The target is a DUF2187 domain-containing protein from Lapidilactobacillus, and the sequence used here may be one domain of it.

Target sequence: MAEEVETPQNSEFSVGEKISVRKSQEVPLSFKGTITKLYENSALVSIDTFEDKYDEVAADLQNKTVVGFKHIRPVKKD

The binder is a 73-residue minibinder that starts as: SNEEMRRAERVIDKYAPLVIAELKRRGAGKASLSEIYDVVNQAKKIVAKLFPGVDTEDLGFDLFAKVMALLRQ

Co-folded model of the target and the binder:
Amino acid sequence: MAEEVETPQNSEFSVGEKISVRKSQEVPLSFKGTITKLYENSALVSIDTFEDKYDEVAADLQNKTVVGFKHIRPVKKD
Amino acid sequence: SNEEMRRAERVIDKYAPLVIAELKRRGAGKASLSEIYDVVNQAKKIVAKLFPGVDTEDLGFDLFAKVMALLRQ
């Protein structure tokens, strides 16, 4: 029924992992954040660091948002 | 708590289809995070009135994730 997905699995991410998200039509700001909860195809991430121009956007999201795994990039830590 | 978590999950299962129906009525099949958040936030207010002891912020994000999963199937 469901096809295999090219989307990264939640097992590729960990709670507490530092990540980066880039602004797109689906994500209204670029930010660096931390995964606080894992779902099947997405993660709840805190919005930790972003440019000042996004202050109102981040506040509207209550400094947290759910982001699909395809939009999440690891912060280079190796 | 475990009991509150189970109640929250049932609320999410109940309300996620309603959020999706509202988003579809708005024509937002590729809804941005801002649009999804807006509809979820309205649902959180309803849940807060019905279940005043429940942490509606955490519920809202769980609902958000469920909605995203169902929209992107």

The site on the target combines nonpolar strand residues, including Leu44, Val66 and Val67, with the charged Lys37 and Lys64. It also takes in a loop running from Gln25 to Pro28, another bearing Tyr39, and a helix bearing Leu61. The binder meets this surface with its second and third helices. All structures and binding effects described here are computational predictions, not measurements.

What happens when S34I replaces a small polar side chain on the binder's second helix with a branched hydrocarbon? The mutation is expected to enhance affinity. Ser34 has no consistent partner, whereas Ile34 rests against the target's Pro28 and Leu61, probably covering nonpolar surface that serine leaves open. S34I enters the working design.

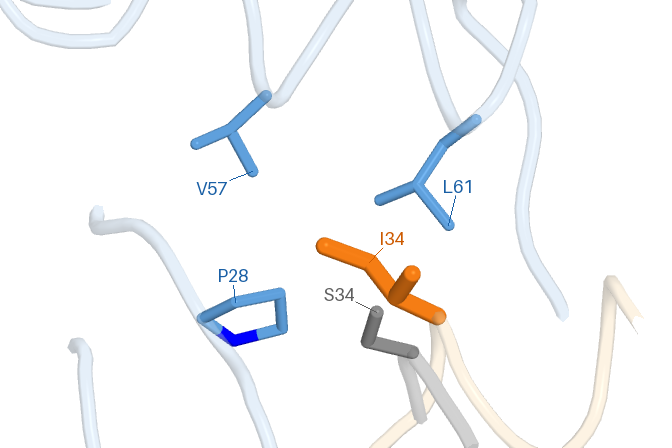
S34I, with the old side chain in gray, the new one in orange, and target residues Pro28, Val57 and Leu61 in blue. In every panel, a dashed line is a polar contact in that particular model; only those that persist from model to model count as bonds in the text.

How does I34E/F64M fare, with one mutation on each of the two helices? It ranks lower and is set aside. Glu34 only grazes the target's Pro28 and gives up Leu61, while Met64 meets the target's Val66 just as Phe64 does. Binder Phe61 gains contact with that valine, but binder Leu33 loses its backbone hydrogen bond to the target's Glu26 and its packing with Val27 and Thr65. This round alone cannot separate the two mutations.

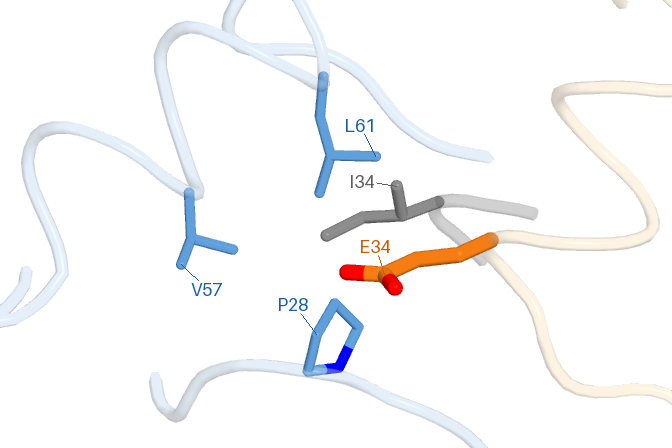
I34E beside target residues Pro28, Val57 and Leu61.

What does A65Y, a much larger side chain on the third helix, do? It is predicted to be severely damaging. Binder Ala65 lies against the target's Tyr39, and with tyrosine in its place no reliable binding arrangement emerges. A space that suits a methyl group probably cannot hold a ring, so alanine stays.

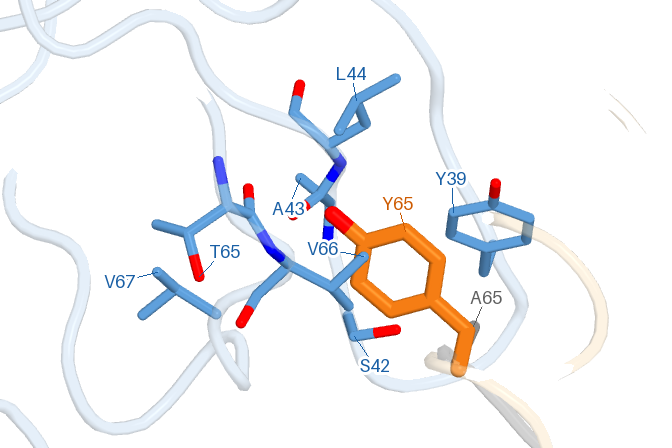
A65Y laid onto the earlier pose, near target residues Tyr39, Ser42, Leu44 and Val66.

What about I34E by itself? The variant is a far poorer predicted binder. It can no longer be placed on the target with any certainty. The likely cause is that a carboxylate, which prefers water, is a poor substitute for isoleucine against the target's nonpolar Pro28 and Leu61.

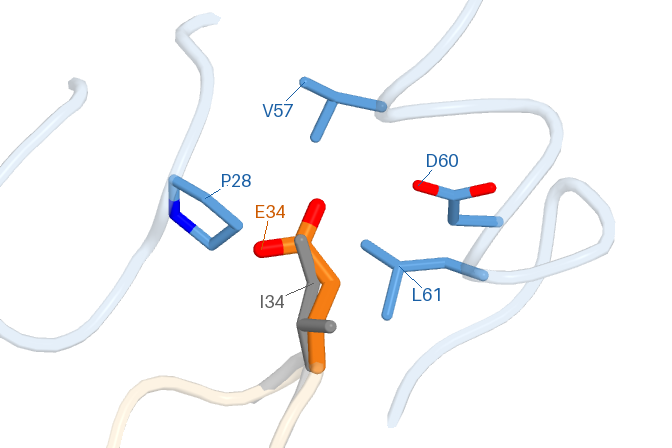
I34E overlaid on the earlier pose, with target residues Pro28, Val57, Asp60 and Leu61.

And what about F64M by itself? This variant is predicted to bind much more tightly. Both side chains touch the target's Val66, while binder Phe61 picks up contact with that valine and loses a backbone hydrogen bond to the target's Tyr39. Flexible methionine may let the third helix settle more comfortably, though the contacts do not fully explain so large a gain. The working design now carries S34I/F64M.

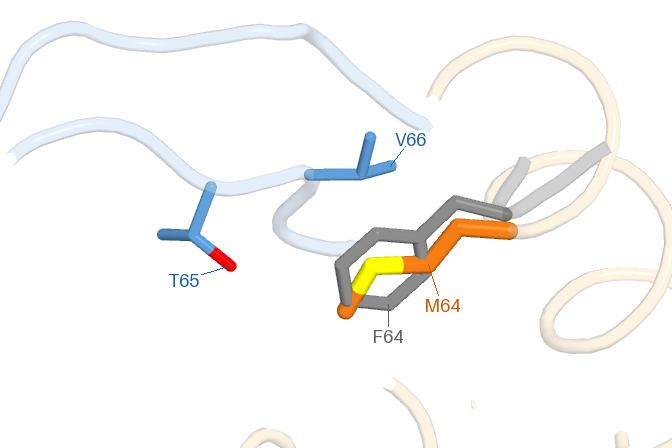
F64M next to target residues Thr65 and Val66.

How does the second helix respond to L33F/I34E? The pair ranks far lower. Binder Leu33 makes a backbone hydrogen bond with the target's Glu26 and nestles against Val27, Pro28 and Thr65. In the variant the binder shifts, Phe33 lies on the target's Pro28 and Leu61, and Glu34 has no lasting partner. Binder Met68 also lets go of the target's Val67. Since I34E is damaging alone, the share due to L33F is unclear.

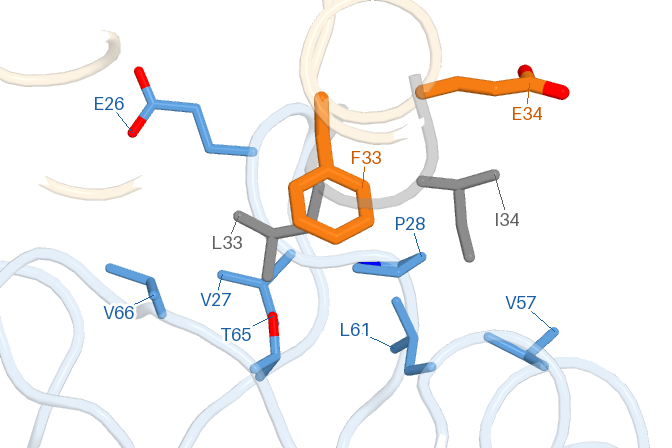
L33F/I34E among target residues Glu26, Val27, Pro28, Leu61 and Thr65.

What follows when S32D/Y37E adds acids to a binder loop and the second helix? The change is expected to reduce affinity sharply, and it yields no dependable model of the complex. Ser32 only brushes the target's Gln25 and Glu26, but Tyr37 leans on the target's Leu61 and Gln62 and hydrogen-bonds to the latter. The tyrosine has more to lose, although either mutation could contribute.

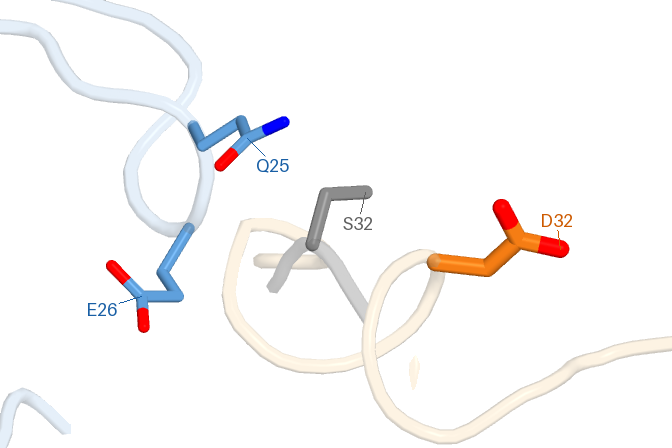
S32D superimposed on the earlier pose, beside target residues Gln25 and Glu26.

How does D62L, which removes an acid from the third helix, compare? It is predicted to be highly damaging. Binder Asp62 forms a salt bridge with the target's Lys37 and both hydrogen-bonds to and lies against Tyr39. Leucine's side chain offers neither charge nor hydrogen bonding, which may be why the variant finds no convincing fit.

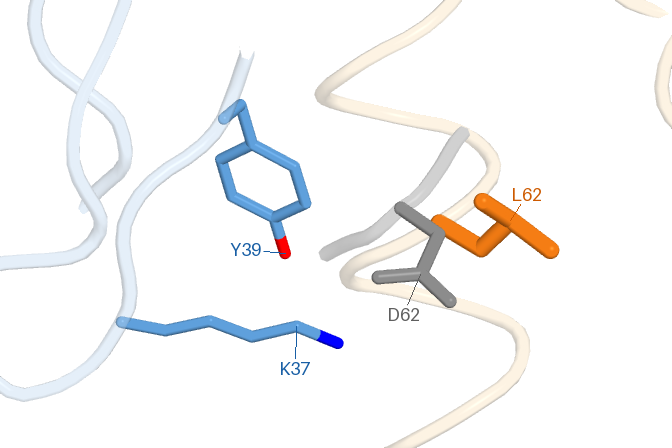
D62L placed on the earlier pose, with target residues Lys37 and Tyr39.

What is the effect of A65V, an increase of two methyl groups? The variant is predicted to bind much more weakly. Val65 touches the target's Val66 as well as Tyr39, but its neighbours lose out: binder Met64 and Met68 part from the target's Val66 and Val67, and binder Asp62 loses its backbone hydrogen bond to the target's Tyr39. Binder Arg72 also approaches the target's Lys70, another positive charge. Together with A65Y, this suggests that added bulk here props the helix away.

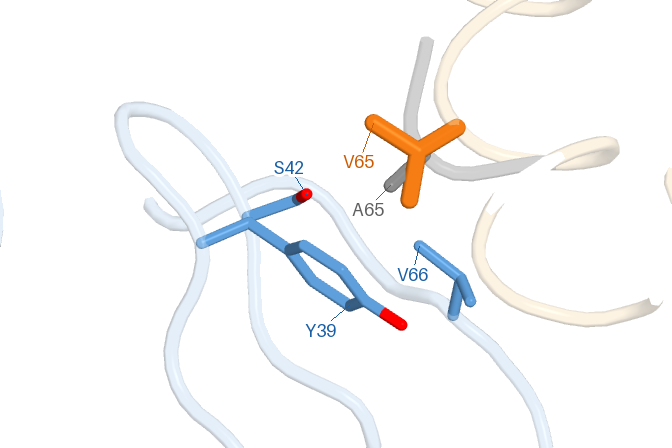
A65V near target residues Tyr39, Ser42 and Val66.

What if F61I exchanges one hydrophobic side chain for another on the third helix? It ranks far lower. Binder Phe61 spans the target's Leu44, Lys64 and Val66, whereas the isoleucine variant has no well-defined position on the target. Hydrophobicity alone seems insufficient, and isoleucine's branch next to the backbone may fit badly.

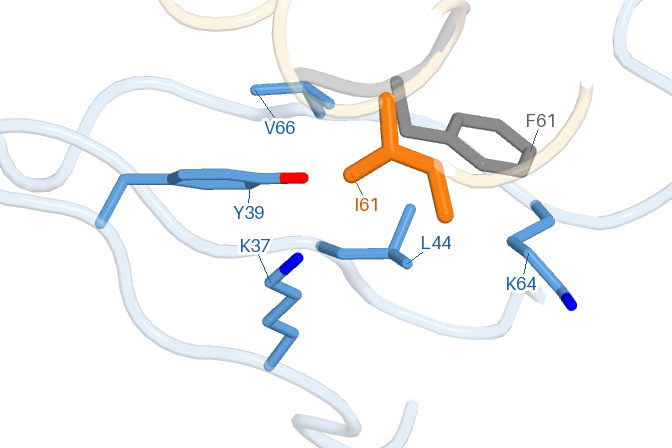
F61I laid onto the earlier pose, among target residues Lys37, Tyr39, Leu44, Lys64 and Val66.

How does an aromatic ring on the second helix, from I34Y, perform? It is expected to reduce affinity. Tyr34 keeps contact with the target's Pro28 but trades Leu61 for Asp60. Swapping a nonpolar partner for a charged one plausibly makes for poorer packing, and the working design keeps Ile34.

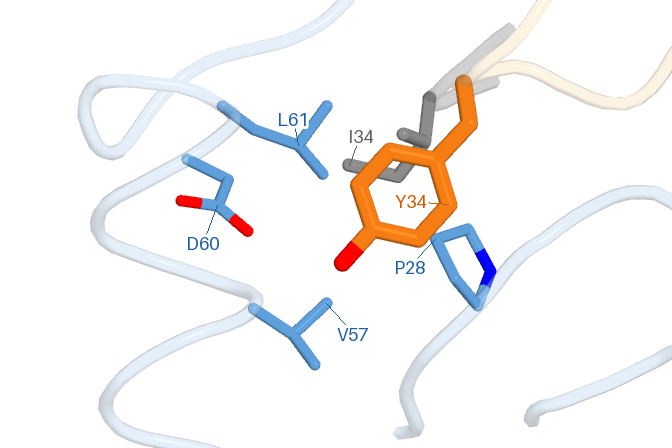
I34Y with target residues Pro28, Val57, Asp60 and Leu61.

What comes of A31G/Y37E, which pairs a loop glycine with a glutamate on the second helix? The result is a much poorer predicted binder whose placement is uncertain. Ala31 has only a glancing contact with the target's Glu26, and glycine may loosen the loop. Y37E has now appeared in two low-ranking pairs, which casts suspicion on it without isolating it.

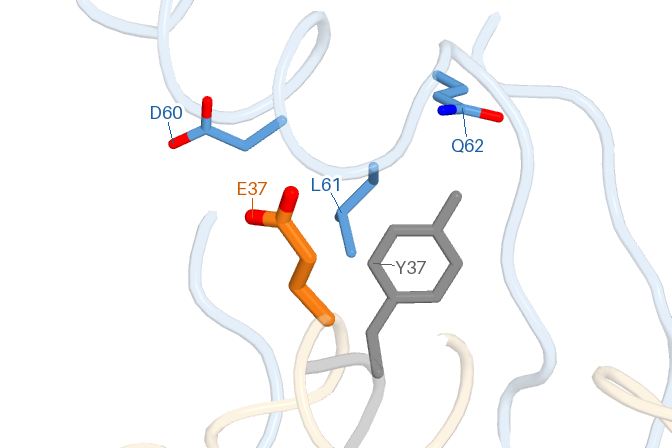
Y37E overlaid on the earlier pose, near target residues Asp60, Leu61 and Gln62.

Where does L33H/M64W, with a new ring on each helix, rank? It ranks far lower, with no trustworthy model of the bound state. Histidine brings polarity to where Leu33 meets the target's Val27 and Pro28, and tryptophan brings bulk to where Met64 meets the target's Val66. Either could be responsible.

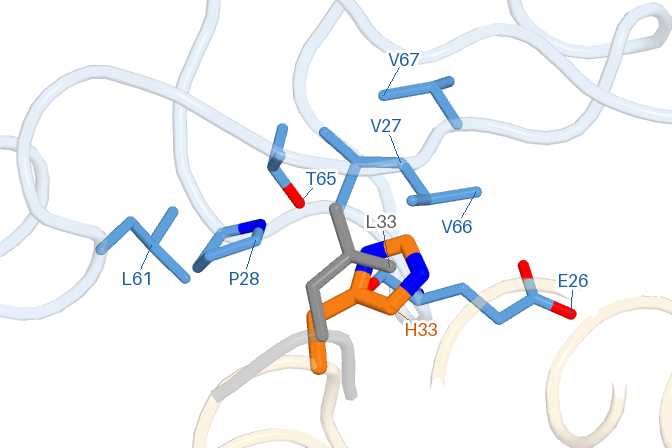
L33H superimposed on the earlier pose, with target residues including Glu26, Val27, Pro28 and Thr65.

What does F61I/M68K do on the third helix? It is predicted to be very damaging, and the binder finds no clear seat. Lys68 puts a charge where methionine covers the target's Val66 and Val67, which looks unfavorable. However, F61I has a similar outcome alone, so this round says little about M68K.

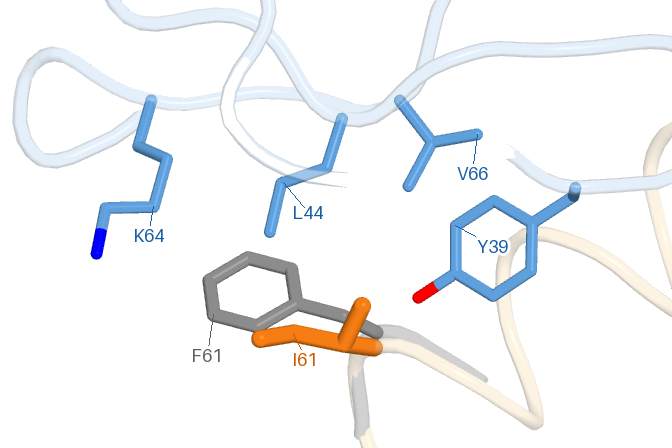
F61I placed on the earlier pose, beside target residues Tyr39, Leu44, Lys64 and Val66.

What happens with I34E/G60Y, which also enlarges a glycine on the third helix? The pair is expected to reduce affinity greatly, and no credible complex results. Binder Gly60 has no regular contact with the target. Whatever tyrosine does there, it apparently cannot make up for removing Ile34 from the target's Pro28 and Leu61.

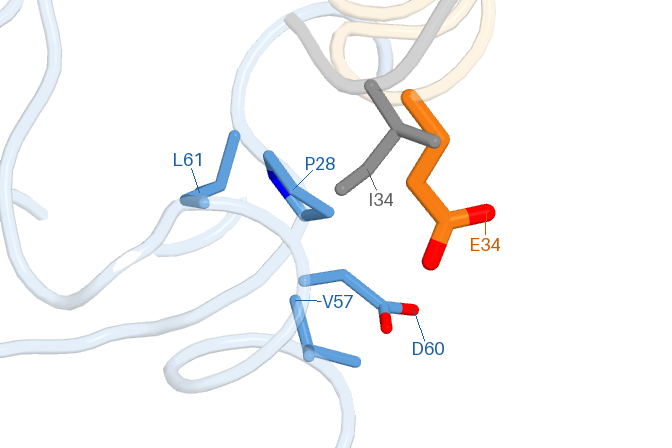
I34E laid onto the earlier pose, near target residues Pro28, Val57, Asp60 and Leu61.

How does K30E, a charge reversal in the binder's loop, turn out? The variant is predicted to bind more weakly. Lys30 skims the target's Gln25 and Glu26, while Glu30 skims only Gln25, and binder Arg72 ends up near the target's Lys70. Repulsion between like charges at either spot could explain the drop, although such light contacts are thin evidence.

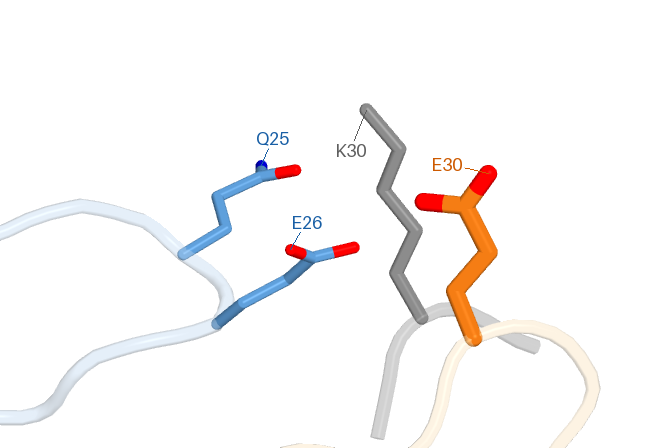
K30E beside target residues Gln25 and Glu26.

What does Y37E do alone? It is predicted to be severely damaging, leaving the binding arrangement unresolved. Glutamate removes the ring that lies on the target's Leu61 and Gln62, and may bring a negative charge close to the target's Asp60. This mutation is enough to account for both earlier pairs containing it, so the effects of S32D and A31G remain unknown.

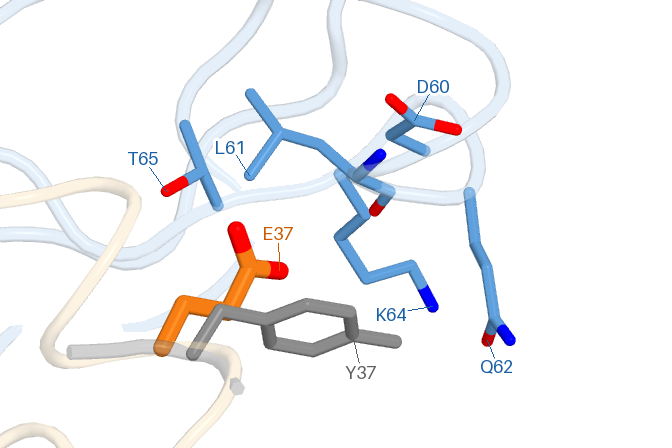
Y37E overlaid on the earlier pose, with target residues Asp60, Leu61, Gln62, Lys64 and Thr65.

What if D62W puts a large aromatic side chain on the third helix? The variant ranks far lower and cannot be positioned reliably. Like leucine, tryptophan cannot form a salt bridge with the target's Lys37. Similar outcomes from two such different shapes suggest that aspartate's charge and hydrogen bonding are what matter.

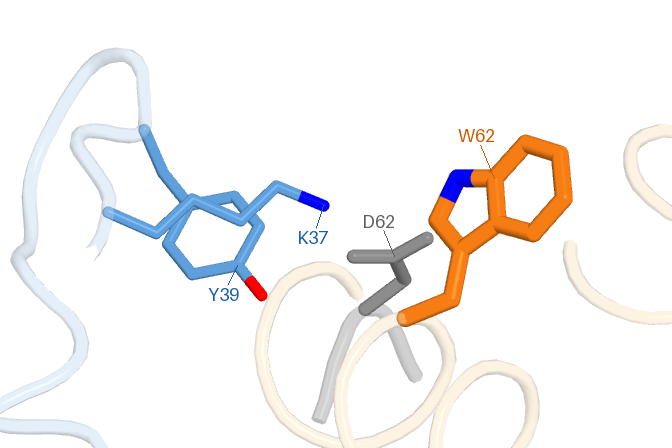
D62W superimposed on the earlier pose, next to target residues Lys37 and Tyr39.

How does A31Y/F61D fare, adding a ring to the loop and exchanging one for an acid on the third helix? It is a better predicted binder than the working design, which still carries only S34I/F64M. Tyr31, like alanine, merely grazes the target's Glu26. Asp61 gives up the target's Val66 but keeps Leu44, forms a salt bridge with Lys64 and makes a backbone hydrogen bond to Tyr39. Binder Glu57 also pairs with that lysine, and binder Tyr37 now meets the target's Thr65 and hydrogen-bonds to the backbone of Val66. The new polar contacts plausibly help, but neither mutation is tested alone, so the credit belongs to the pair. Both are kept.

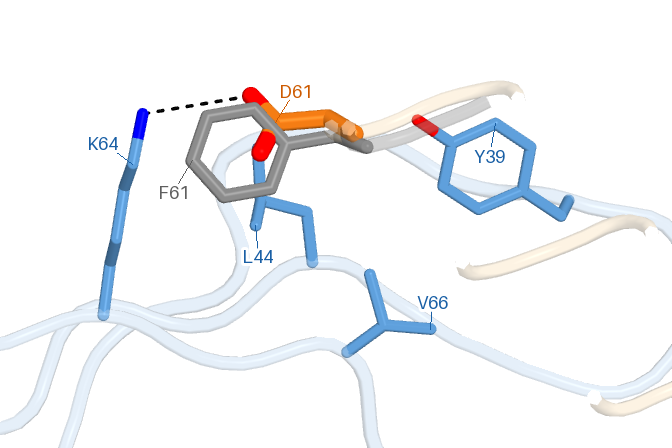
F61D among target residues Tyr39, Leu44, Lys64 and Val66.

The best design overall carries A31Y/S34I/F61D/F64M. It ranks far higher than the start, and its interface is predicted with confidence.

Its sequence is: SNEEMRRAERVIDKYAPLVIAELKRRGAGKYSLIEIYDVVNQAKKIVAKLFPGVDTEDLGDDLMAKVMALLRQ

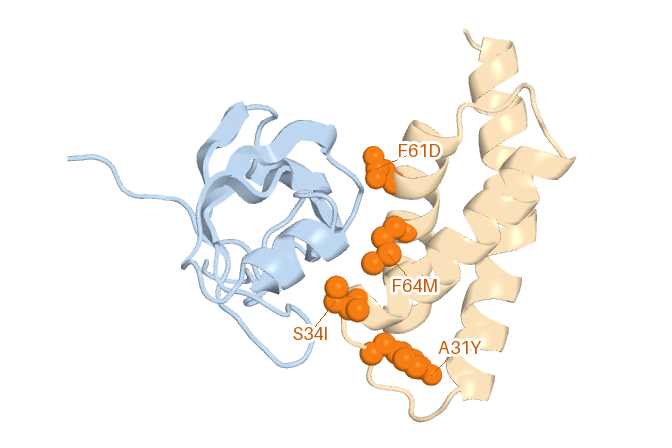
The whole final complex, with the target in pale blue, the binder in pale orange, and side chains that differ from the start as orange spheres.

On the binder's second helix, the predictions favor nonpolar and aromatic side chains. Leu33 lies along the target's Glu26 to Pro28 loop and holds it by a backbone hydrogen bond, Ile34 covers the target's Pro28 and Leu61, and Tyr37 supplies both packing and a hydrogen bond. On the third helix, they favor flexible methionine over phenylalanine at 64, with Met68 alongside to cover the target's Val66 and Val67, and a small alanine at 65 against the target's Tyr39.

They also favor acids facing the target's Lys37 and Lys64: binder Asp62 for the former, and Glu57 with Asp61 for the latter, although Asp61 is seen only together with Tyr31. The changes they disfavor in the binder are glutamate at 30, 34 or 37, tyrosine at 34, isoleucine at 61, hydrophobic replacements for Asp62, and extra bulk at 65.